Fitting an antibody to an acidic face of a NUDIX hydrolase

This site on a NUDIX hydrolase from Thermotogae posed a problem of mixed chemistry. A glutamate-rich helix lay beside aromatic side chains, a pair of arginines and a strand with backbone groups free to pair. An antibody Fv had to cover the nonpolar parts while offering the polar ones partners in place of water. Nobody measured binding here, and all structures and outcomes were computed predictions.

Target sequence: MEERVLVVDVDCLGELATRNGLLALPLDEIRERVRRFGRFVPRSDAEHDESMRQIIPYAVFKNGNEHLLMKRTKKQGEARLHDMYSIGVGGHINPEDGAYPWEAFENGFEREIREEVSVEIHSIEYLGILNDLQTAVSRVHMGIVYLAEVDFNGFNEVEKFTGEMVDLAMLYKYREKMETWSQIVLGYLLSR

Starting Fv, numbered sequentially along each chain: VH: QVQLVQSGAEVKKPGASVKVSCKASGYDFTGFEMNWVRQAPGQGLEWIGWINAGDGTTKYNEKFKGRVTMTRDTSISTAYMELSRLRSDDTAVYYCATNNNDLFSYLKYWGQGTLVTVSS VL: DIQMTQSPSSLSASVGDRVTITCKASQNIESYVAWFQQKPGKAPKALIYSGSKLFSGVPSRFSGSGSGTDFTLTISSLQPEDFATYYCQQYYDYPYTFGQGTKLEIK

This is the structural model for those sequences.
């Protein structure tokens, strides 16, 4: 069975899907749209159809003035990815995450964090909706971005990730080497 | 560690107004909503509404719309709930409550409550 | 408004008993139910969220179940400190609403 992923049609998202960047729009608005219009489709369909958006939680981690900067380890045949950095954890929401779309989003968000990092969460702040409209690949996704205050204890699969808590100056130094979503969120954090 | 400390008990006459304060500590006050809930003596709980402590937007239970005003002062991490045109059936303990987790809308942390008594 | 109807309204039990309190919503609220414990003169204390998830620091003898319209709070082995009033609350849609409460008394 092919992976099924949480999506919402662009028509149902309306103006939430039209502007590029991280938008500090009310959480109630995206939550209501996902609750009413969320559904699960085969991932291959979602990846090739710009009429819908895959709904992706994206968690950025902080402790005081420091943030988690991470890097995936190099894989065979993926040399271009060996310098790709990230400040966030995210992934697809699946039907197994819950019976209802927003419940599945909540559970899937917690699952994605638990799978990748070992953290003790003290608070979780919603930052906004993330749209990257620059490429066809990016236009099929929408991020719901959170900033979590944590104690960072490491990665759950250390052979797949390296990283450390660093200050904003260090994040800025690596900005051009980050995945696009991390670059957009970092820009927001720097302007606050 | 999250702590919500409310103002003291109030005695009011019908037709007056009351303003209850809730001072927050132990979390980023401006990142989350502050909810208000009341409980009449011997009765259950009734949600009044919330204020977003960051931008000041509000959501009120329609039952109270027109009589309730929620505000906050971010410089002292304090939320306020004002109820006007008081009636005897507004006699209740008024609680502030919050969650420092925007993923869920539950009410994890509660103030100690403020008794408001409305009598002639 | 979504009505939350608890039963029973009161209950007598002994230490060690298994206690079940139910809450029925007037419409499908998925799993958006929280449960609270309240002792006289004190603020409510959060026990359960999302129908079945336990808040950190709440004893494991508390559990929640249900989805849709019918929800249950269970105390598997009643302790002396568990005698209190219990409330369910829906947070599916505005206005948020509470059940009328269930008073749990010592037999």
């Amino acid at each position: 069975m092919e992976e099924r992923v949480l999506v919402v049609d662009v028509d149902c998202l309306g103006e939430l899907a039209t502007r590029n960047g991280l938008l500090a729009l009310p959480l109630d608005e995206i939550r209501e749209r996902v609750r009413r219009f969320g559904r699960f489709v085969p991932r291959s369909d979602a990846e090739h159809d710009e009429s819908m958006r895959q709904i992706i939680p994206y968690a950025v981690f902080k402790n005081g003035n420091e943030h988690l900067l991470m890097k995936r380890t190099k894989k065979q045949g993926e040399a271009r990815l060996h310098d790709m950095y990230s400040i966030g954890v995210g992934g697809h929401i699946n039907p197994e995450d819950g019976a209802y779309p927003w419940e599945a989003f909540e559970n899937g968000f917690e699952r994605e964090i638990r799978e990748e990092v070992s953290v003790e969460i003290h608070s979780i702040e919603y930052l906004g909706i993330l749209n990257d409209l620059q490429t066809a690949v990016s236009r099929v996704h929408m991020g719901i971005v959170y900033l979590a205050e944590v104690d960072f204890n490491g990665f759950n699969e250390v052979e797949k990730f390296t990283g450390e808590m660093v200050d904003l100056a260090m994040l800025y130094k690596y900005r051009e080497k980050m995945e696009t979503w991390s670059q957009i969120v970092l820009g927001y954090l720097l302007s606050r | 560690q999250v702590q919500l400390v409310q103002s003291g008990a109030e005695v009011k006459k019908p037709g007056a107004s009351v303003k209850v304060s809730c001072k927050a500590s132990g979390y980023d006050f401006t990142g989350f909503e502050m909810n208000w809930v009341r409980q009449a003596p011997g009765q259950g709980l009734e949600w009044i509404g919330w204020i977003n402590a960051g931008d000041g937007t509000t959501k009120y239970n329609e039952k109270f719309k027109g009589r309730v005003t929620m505000t906050r002062d971010t410089s002292i991490s304090t939320a306020y709930m004002e109820l006007s045109r008081l009636r005897s059936d507004d006699t209740a303990v008024y609680y502030c409550a919050t969650n420092n987790n925007d993923l869920f809308s539950y009410l994890k942390y509660w103030g100690q409550g403020t008794l408001v008594t409305v009598s002639s | 408004d979504i009505q939350m109807t608890q039963s029973p309204s009161s209950l007598s039990a002994s230490v060690g008993d298994r206690v079940t309190i139910t809450c029925k919503a007037s419409q499908n609220i998925e799993s958006y139910v929280a449960w609270f414990q309240q002792k006289p003169g004190k603020a409510p204390k959060a026990l359960i969220y999302s129908g079945s998830k336990l808040f950190s620091g709440v004893p494991s003898r508390f559990s929640g179940s249900g989805s849709g319209t019918d929800f249950t709070l269970t105390i598997s082995s009643l302790q002396p400190e568990d005698f209190a009033t219990y409330y369910c609350q829906q947070y599916y849609d505005y206005p948020y609403t509470f059940g009328q409460g269930t008073k749990l008394e010592i037999k």

At the outset, heavy-chain CDR-H3 paired with the backbone of target Ile124, and heavy-chain Leu103 nestled against target Phe105, Phe109 and Tyr146. The light chain reached the target's helices. This design served as the current lead until a mutant displaced it.

Under heavy-chain Asn100Tyr, in CDR-H3, interaction with the target was predicted to be strongly disfavoured. The asparagine had hydrogen-bonded to the backbone of target His122, rested on Ser123 and paired backbone to backbone with Ile124. The mutant could not be placed reliably, so its contacts were unknown. Possibly the ring was too bulky to sit so near the strand.

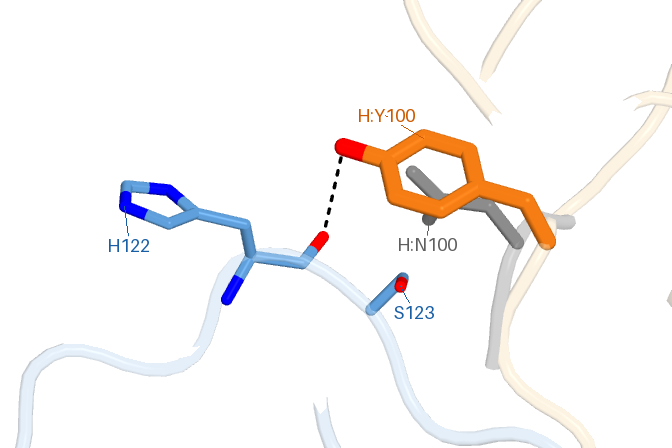
Heavy-chain Asn100Tyr beside target His122 and Ser123, with the old side chain gray, the new one orange and target residues blue. Each close-up shows one of several predicted models, with close polar atoms joined by dashes; only those that persist from model to model count as bonds in the text.

As the model saw it, heavy-chain Phe32Trp + heavy-chain Phe104Tyr + light-chain Asn28Ser was a large loss for binding. In CDR-H1, tryptophan added target Ser123 to the phenylalanine's contacts with Ile124 and Glu125. Tyr104 gained a hydrogen bond to target Glu110, while light-chain position 28 only grazed target Tyr100 either way. These contacts did not explain the loss, and no single edit could be blamed.

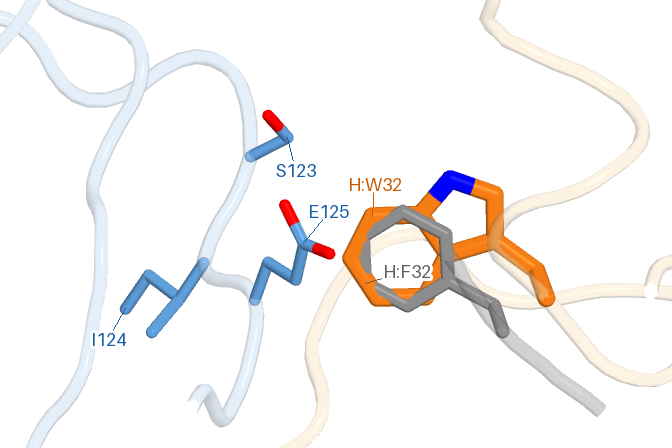
Heavy-chain Phe32Trp with target Ser123, Ile124 and Glu125.

Once light-chain Tyr32Glu was introduced in CDR-L1, the antibody became a tighter binder in the prediction, and this mutant took over as the current lead. The tyrosine had leaned on target Glu106 and hydrogen-bonded to the backbone of Glu103. Glutamate gave up both contacts and put a like charge near Glu106, while light-chain Tyr94 settled against target Asp28. The local contacts did not account for the gain, though a smaller polar group may have suited these charged surroundings.

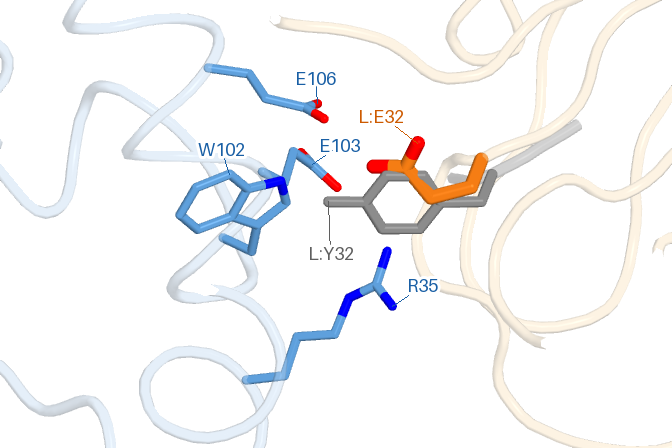
Light-chain Tyr32Glu with target Arg35, Trp102, Glu103 and Glu106.

With heavy-chain Asn100Ile, the computed interaction was essentially unaffected, and the edit was set aside. Isoleucine lost the hydrogen bond to target His122 but kept the contact with Ser123 and the backbone pairing with Ile124. That side-chain bond therefore seemed dispensable, and tyrosine's trouble looked more like a matter of size or shape.

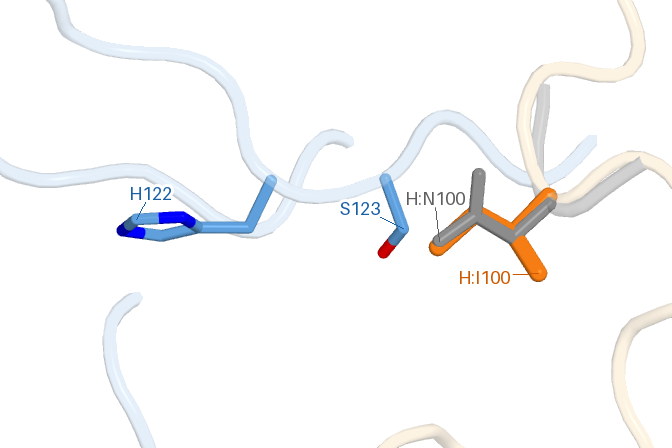
Heavy-chain Asn100Ile with target His122 and Ser123.

Heavy-chain Phe104Tyr, made alone in CDR-H3, was a predicted gain for binding and joined the current lead. In the preceding lead, the phenylalanine had rested only on target Glu106. Tyrosine kept that contact and both packed against and hydrogen-bonded to Glu110, which heavy-chain Leu103 now touched too. The hydroxyl plausibly gave the carboxylate a partner at no cost in ring packing. The earlier triple mutant had contained this same edit, a reminder that a combination says little about its parts.

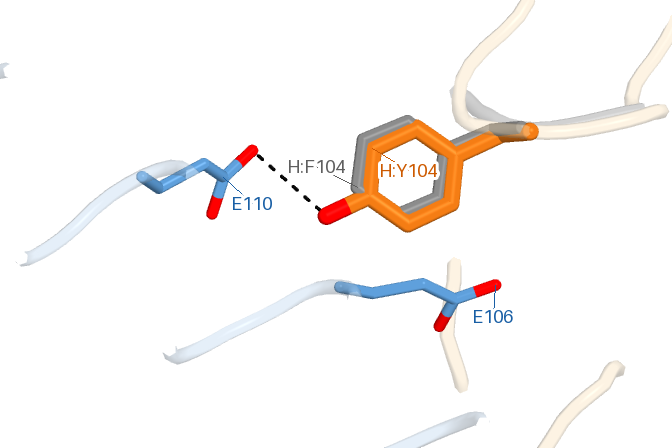
Heavy-chain Phe104Tyr with target Glu106 and Glu110.

With light-chain Glu32Leu in place, the antibody was expected to be a weaker binder, so glutamate stayed. Leucine removed the like-charge pairing with target Glu106 but made only glancing contact there. A hydrocarbon side chain with little to pack against was probably a poor trade in so polar a spot.

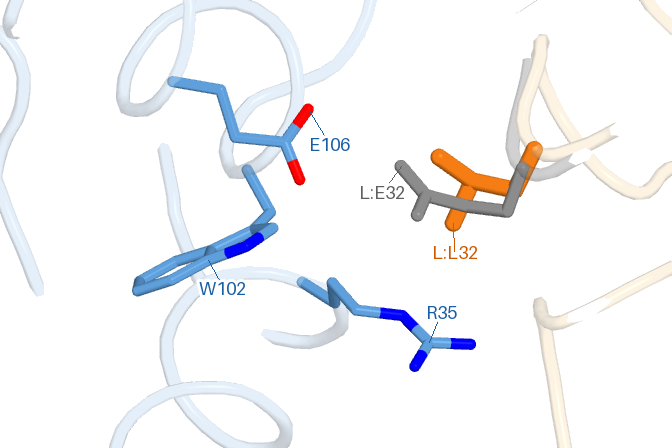
Light-chain Glu32Leu with target Arg35, Trp102 and Glu106.

Under light-chain Glu32Gln, the modelled interaction was about unchanged, and glutamate again stayed. Glutamine, similar in shape but neutral, brushed target Arg35 and Glu106. Together with the tyrosine and leucine results, this suggested that the position favoured a flexible polar side chain, with the charge itself optional.

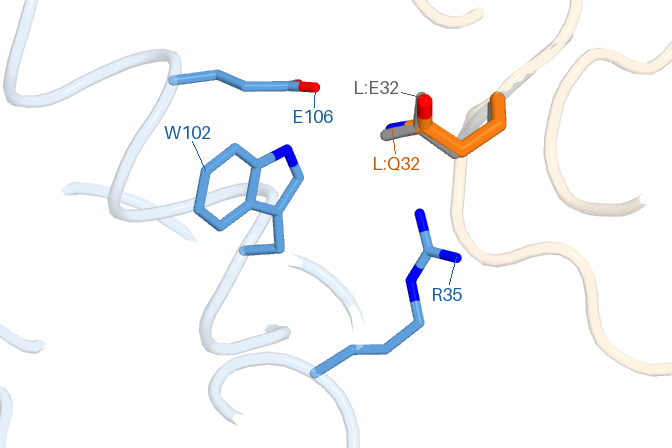
Light-chain Glu32Gln with target Arg35, Trp102 and Glu106.

By the model's reckoning, heavy-chain Gly31Asp in CDR-H1 was a non-event for binding, and it was not kept. Glycine had hardly reached target Glu125, whereas aspartate packed against it and brought a like charge close. Meanwhile, heavy-chain Asp28 no longer sat near that glutamate, so one repulsion may simply have replaced another.

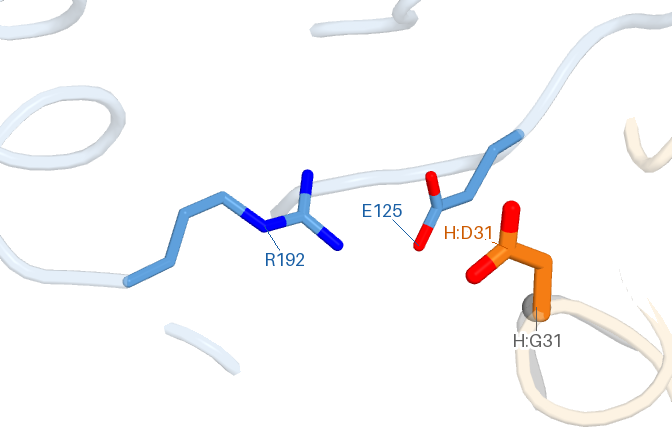
Heavy-chain Gly31Asp with target Glu125 and Arg192.

Once heavy-chain Tyr104Pro + light-chain Tyr49Phe + light-chain Tyr92His were introduced, the antibody became a far weaker binder by prediction. Tyr104 had engaged target Glu106 and Glu110, framework Tyr49 had skimmed Glu110, and Tyr92 in CDR-L3 had held Arg35 through packing and a backbone hydrogen bond. No dependable complex emerged for the mutant. Proline, which lacks both aromatic ring and hydroxyl and constrains the loop, was a reasonable suspect, but its effect was not isolated.

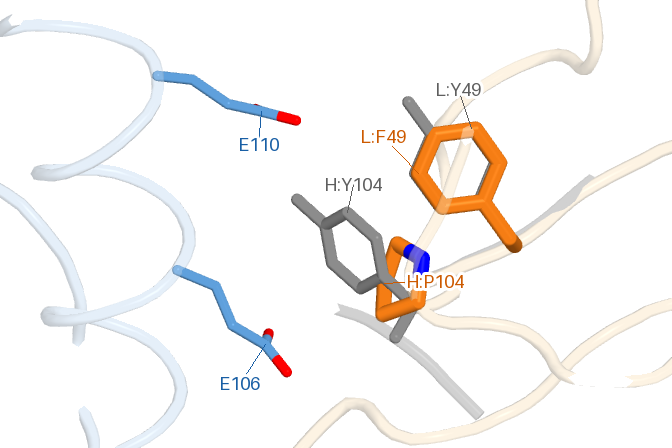
Heavy-chain Tyr104Pro and light-chain Tyr49Phe, laid onto the earlier design's pose, with target Glu106 and Glu110.

Heavy-chain Ser105Phe, in CDR-H3, left the predicted interaction much as it was and was dropped. Serine had only just reached target Arg31 in the current lead. The ring packed against Leu27 and Arg31, and light-chain Glu32 formed salt bridges with target Arg31 and Arg35. Why these additions brought no benefit was unclear.

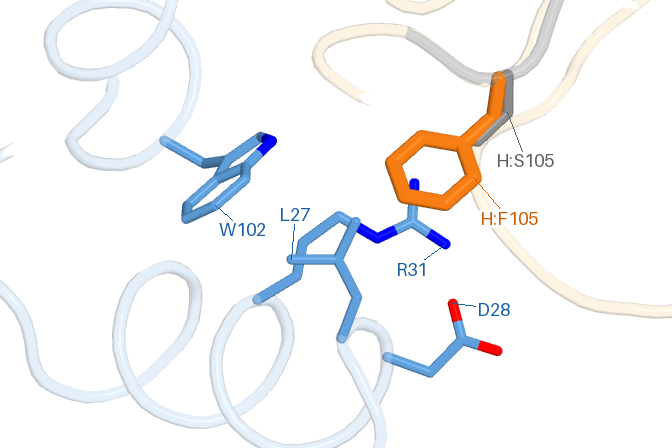
Heavy-chain Ser105Phe with target Leu27, Asp28, Arg31 and Trp102.

In the model's view, light-chain Asp93Asn made no real difference to binding, and the current lead stood. Neither residue at this CDR-L3 position kept a consistent contact with the target, so removing the charge probably had little to act on.

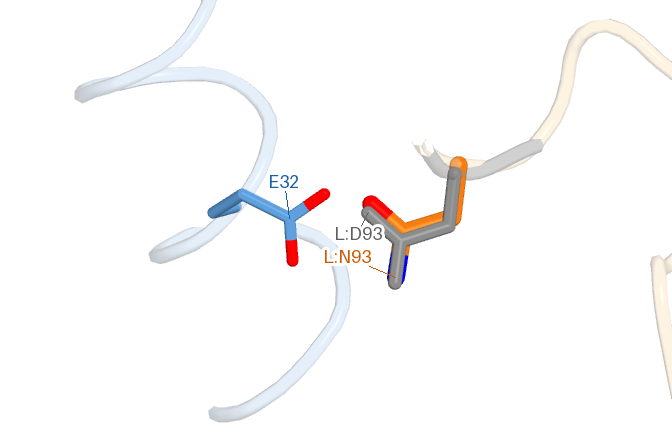
Light-chain Asp93Asn with target Glu32.

After light-chain Ser50Pro in CDR-L2, the antibody was predicted to be a much weaker binder. Serine and proline alike scarcely met target Glu106, but their neighbours changed. Light-chain Ser31 lost its hydrogen bond to target Glu103, and light-chain Lys53 lost its bond to target Asn107. New contacts from light-chain Glu30 and Ser31 to Glu103 apparently did not compensate. Proline's rigid backbone may have shifted the surrounding loops, showing how a residue with little contact of its own can matter.

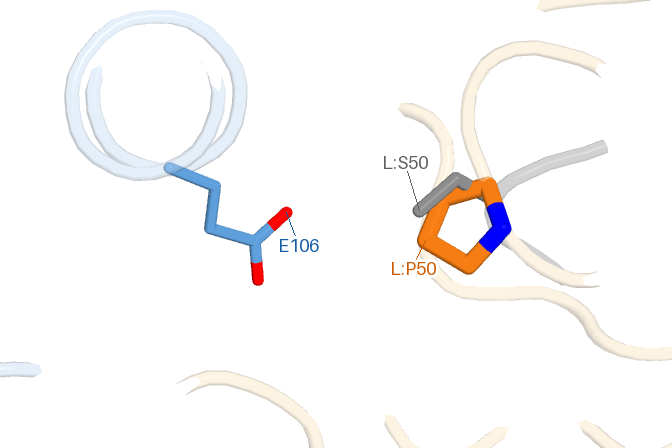
Light-chain Ser50Pro with target Glu106.

Under heavy-chain Asp28Ser in CDR-H1, the computed interaction was largely unaffected, so aspartate remained. Serine removed a like charge from near target Glu125 and made no lasting contact. The repulsion was presumably mild, perhaps screened by water.

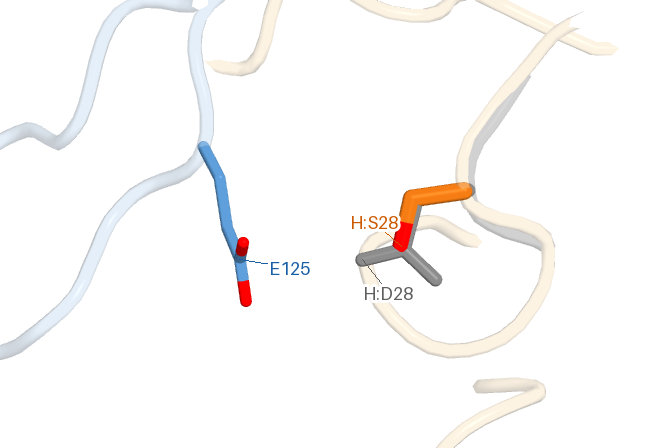
Heavy-chain Asp28Ser with target Glu125.

As modelled, heavy-chain Gly31Ser + light-chain Ser31Arg + light-chain Tyr92Gln was a non-event for binding and was not carried forward. The new serine hydrogen-bonded to target Glu125, arginine turned a hydrogen bond with target Glu103 into a salt bridge, and light-chain Glu32 bridged to target Arg35. Against that, Gln92 still touched Arg35 but lost the backbone hydrogen bond, and heavy-chain Tyr104 stopped packing against target Glu110. Gains and losses may have cancelled.

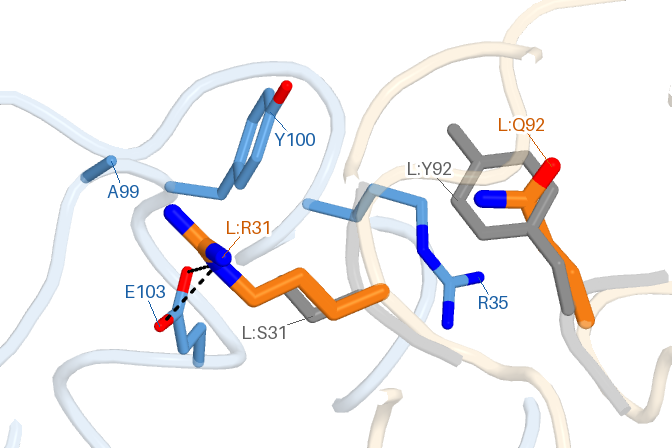
Light-chain Ser31Arg and Tyr92Gln with target Arg35, Ala99, Tyr100 and Glu103.

Once heavy-chain Gly31Asp + Asn100Ile + Asp102Gln were introduced, the antibody became a tighter binder by prediction, and the mutant became the current lead. Asp31 again lay against target Glu125 but now also formed a salt bridge with Arg192. Heavy-chain Asp28 exchanged target Glu125 for a salt bridge with Lys62, albeit near Glu149. Ile100 again gave up the bond to target His122. Gln102, in CDR-H3, kept the aspartate's packing against target Glu125 and Tyr126 and its hydrogen bonds to the backbone of Ile124 and Tyr126. Shedding a charge beside Glu125 may have helped, and the other two edits had been neutral singly. Asp102Gln was never tried alone, however, so the credit belonged to the combination.

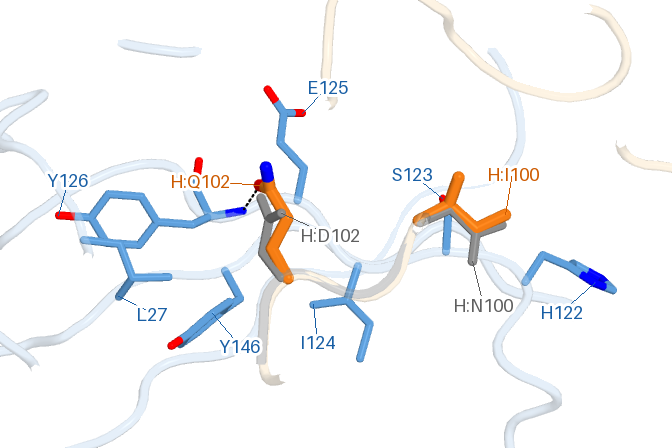
Heavy-chain Asp102Gln and Asn100Ile with target Leu27, His122, Ser123, Ile124, Glu125, Tyr126 and Tyr146.

That mutant was the best design overall, with a confidently modelled interface and far better predicted binding than the start. It carried heavy-chain Gly31Asp + Asn100Ile + Asp102Gln + Phe104Tyr and light-chain Tyr32Glu.

Final sequence: VH: QVQLVQSGAEVKKPGASVKVSCKASGYDFTDFEMNWVRQAPGQGLEWIGWINAGDGTTKYNEKFKGRVTMTRDTSISTAYMELSRLRSDDTAVYYCATNINQLYSYLKYWGQGTLVTVSS VL: DIQMTQSPSSLSASVGDRVTITCKASQNIESEVAWFQQKPGKAPKALIYSGSKLFSGVPSRFSGSGSGTDFTLTISSLQPEDFATYYCQQYYDYPYTFGQGTKLEIK

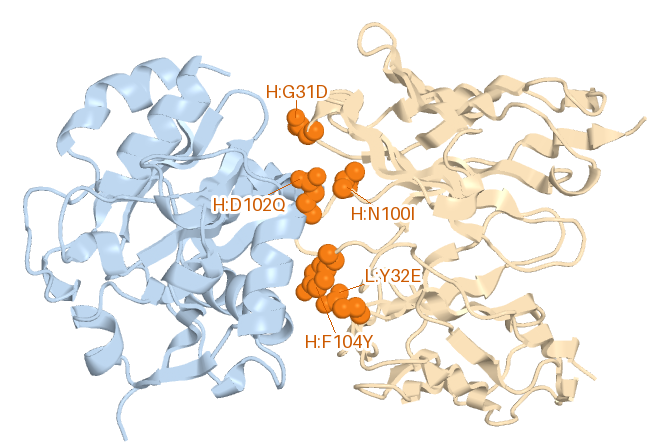
The final complex, with the target pale blue, the binder pale orange and side chains that differ from the start as orange spheres.

For this target, the predictions favoured a CDR-H3 that paired with the backbone of target Ile124 through heavy-chain positions 100 and 102. Asparagine or isoleucine served at 100, and the best design had neutral glutamine at 102. Heavy-chain Leu103, never varied, filled the aromatic patch, while position 104 preferred tyrosine, offering a ring and a hydroxyl to target Glu106 and Glu110. At the rim, heavy-chain Asp28 and Asp31 met target Lys62 and Arg192, though neither was shown to be essential.

On the light chain, the predictions favoured glutamate or glutamine at position 32 over tyrosine or leucine, with Ser31 and Lys53 bonding to the acidic helix and Tyr92 and Tyr94 meeting target Arg35 and Asp28. They argued against tyrosine at heavy-chain 100 and proline at light-chain 50, and less certainly against the combinations containing heavy-chain Trp32 or Pro104. Adding contacts or removing a like charge did not by itself ensure a predicted gain.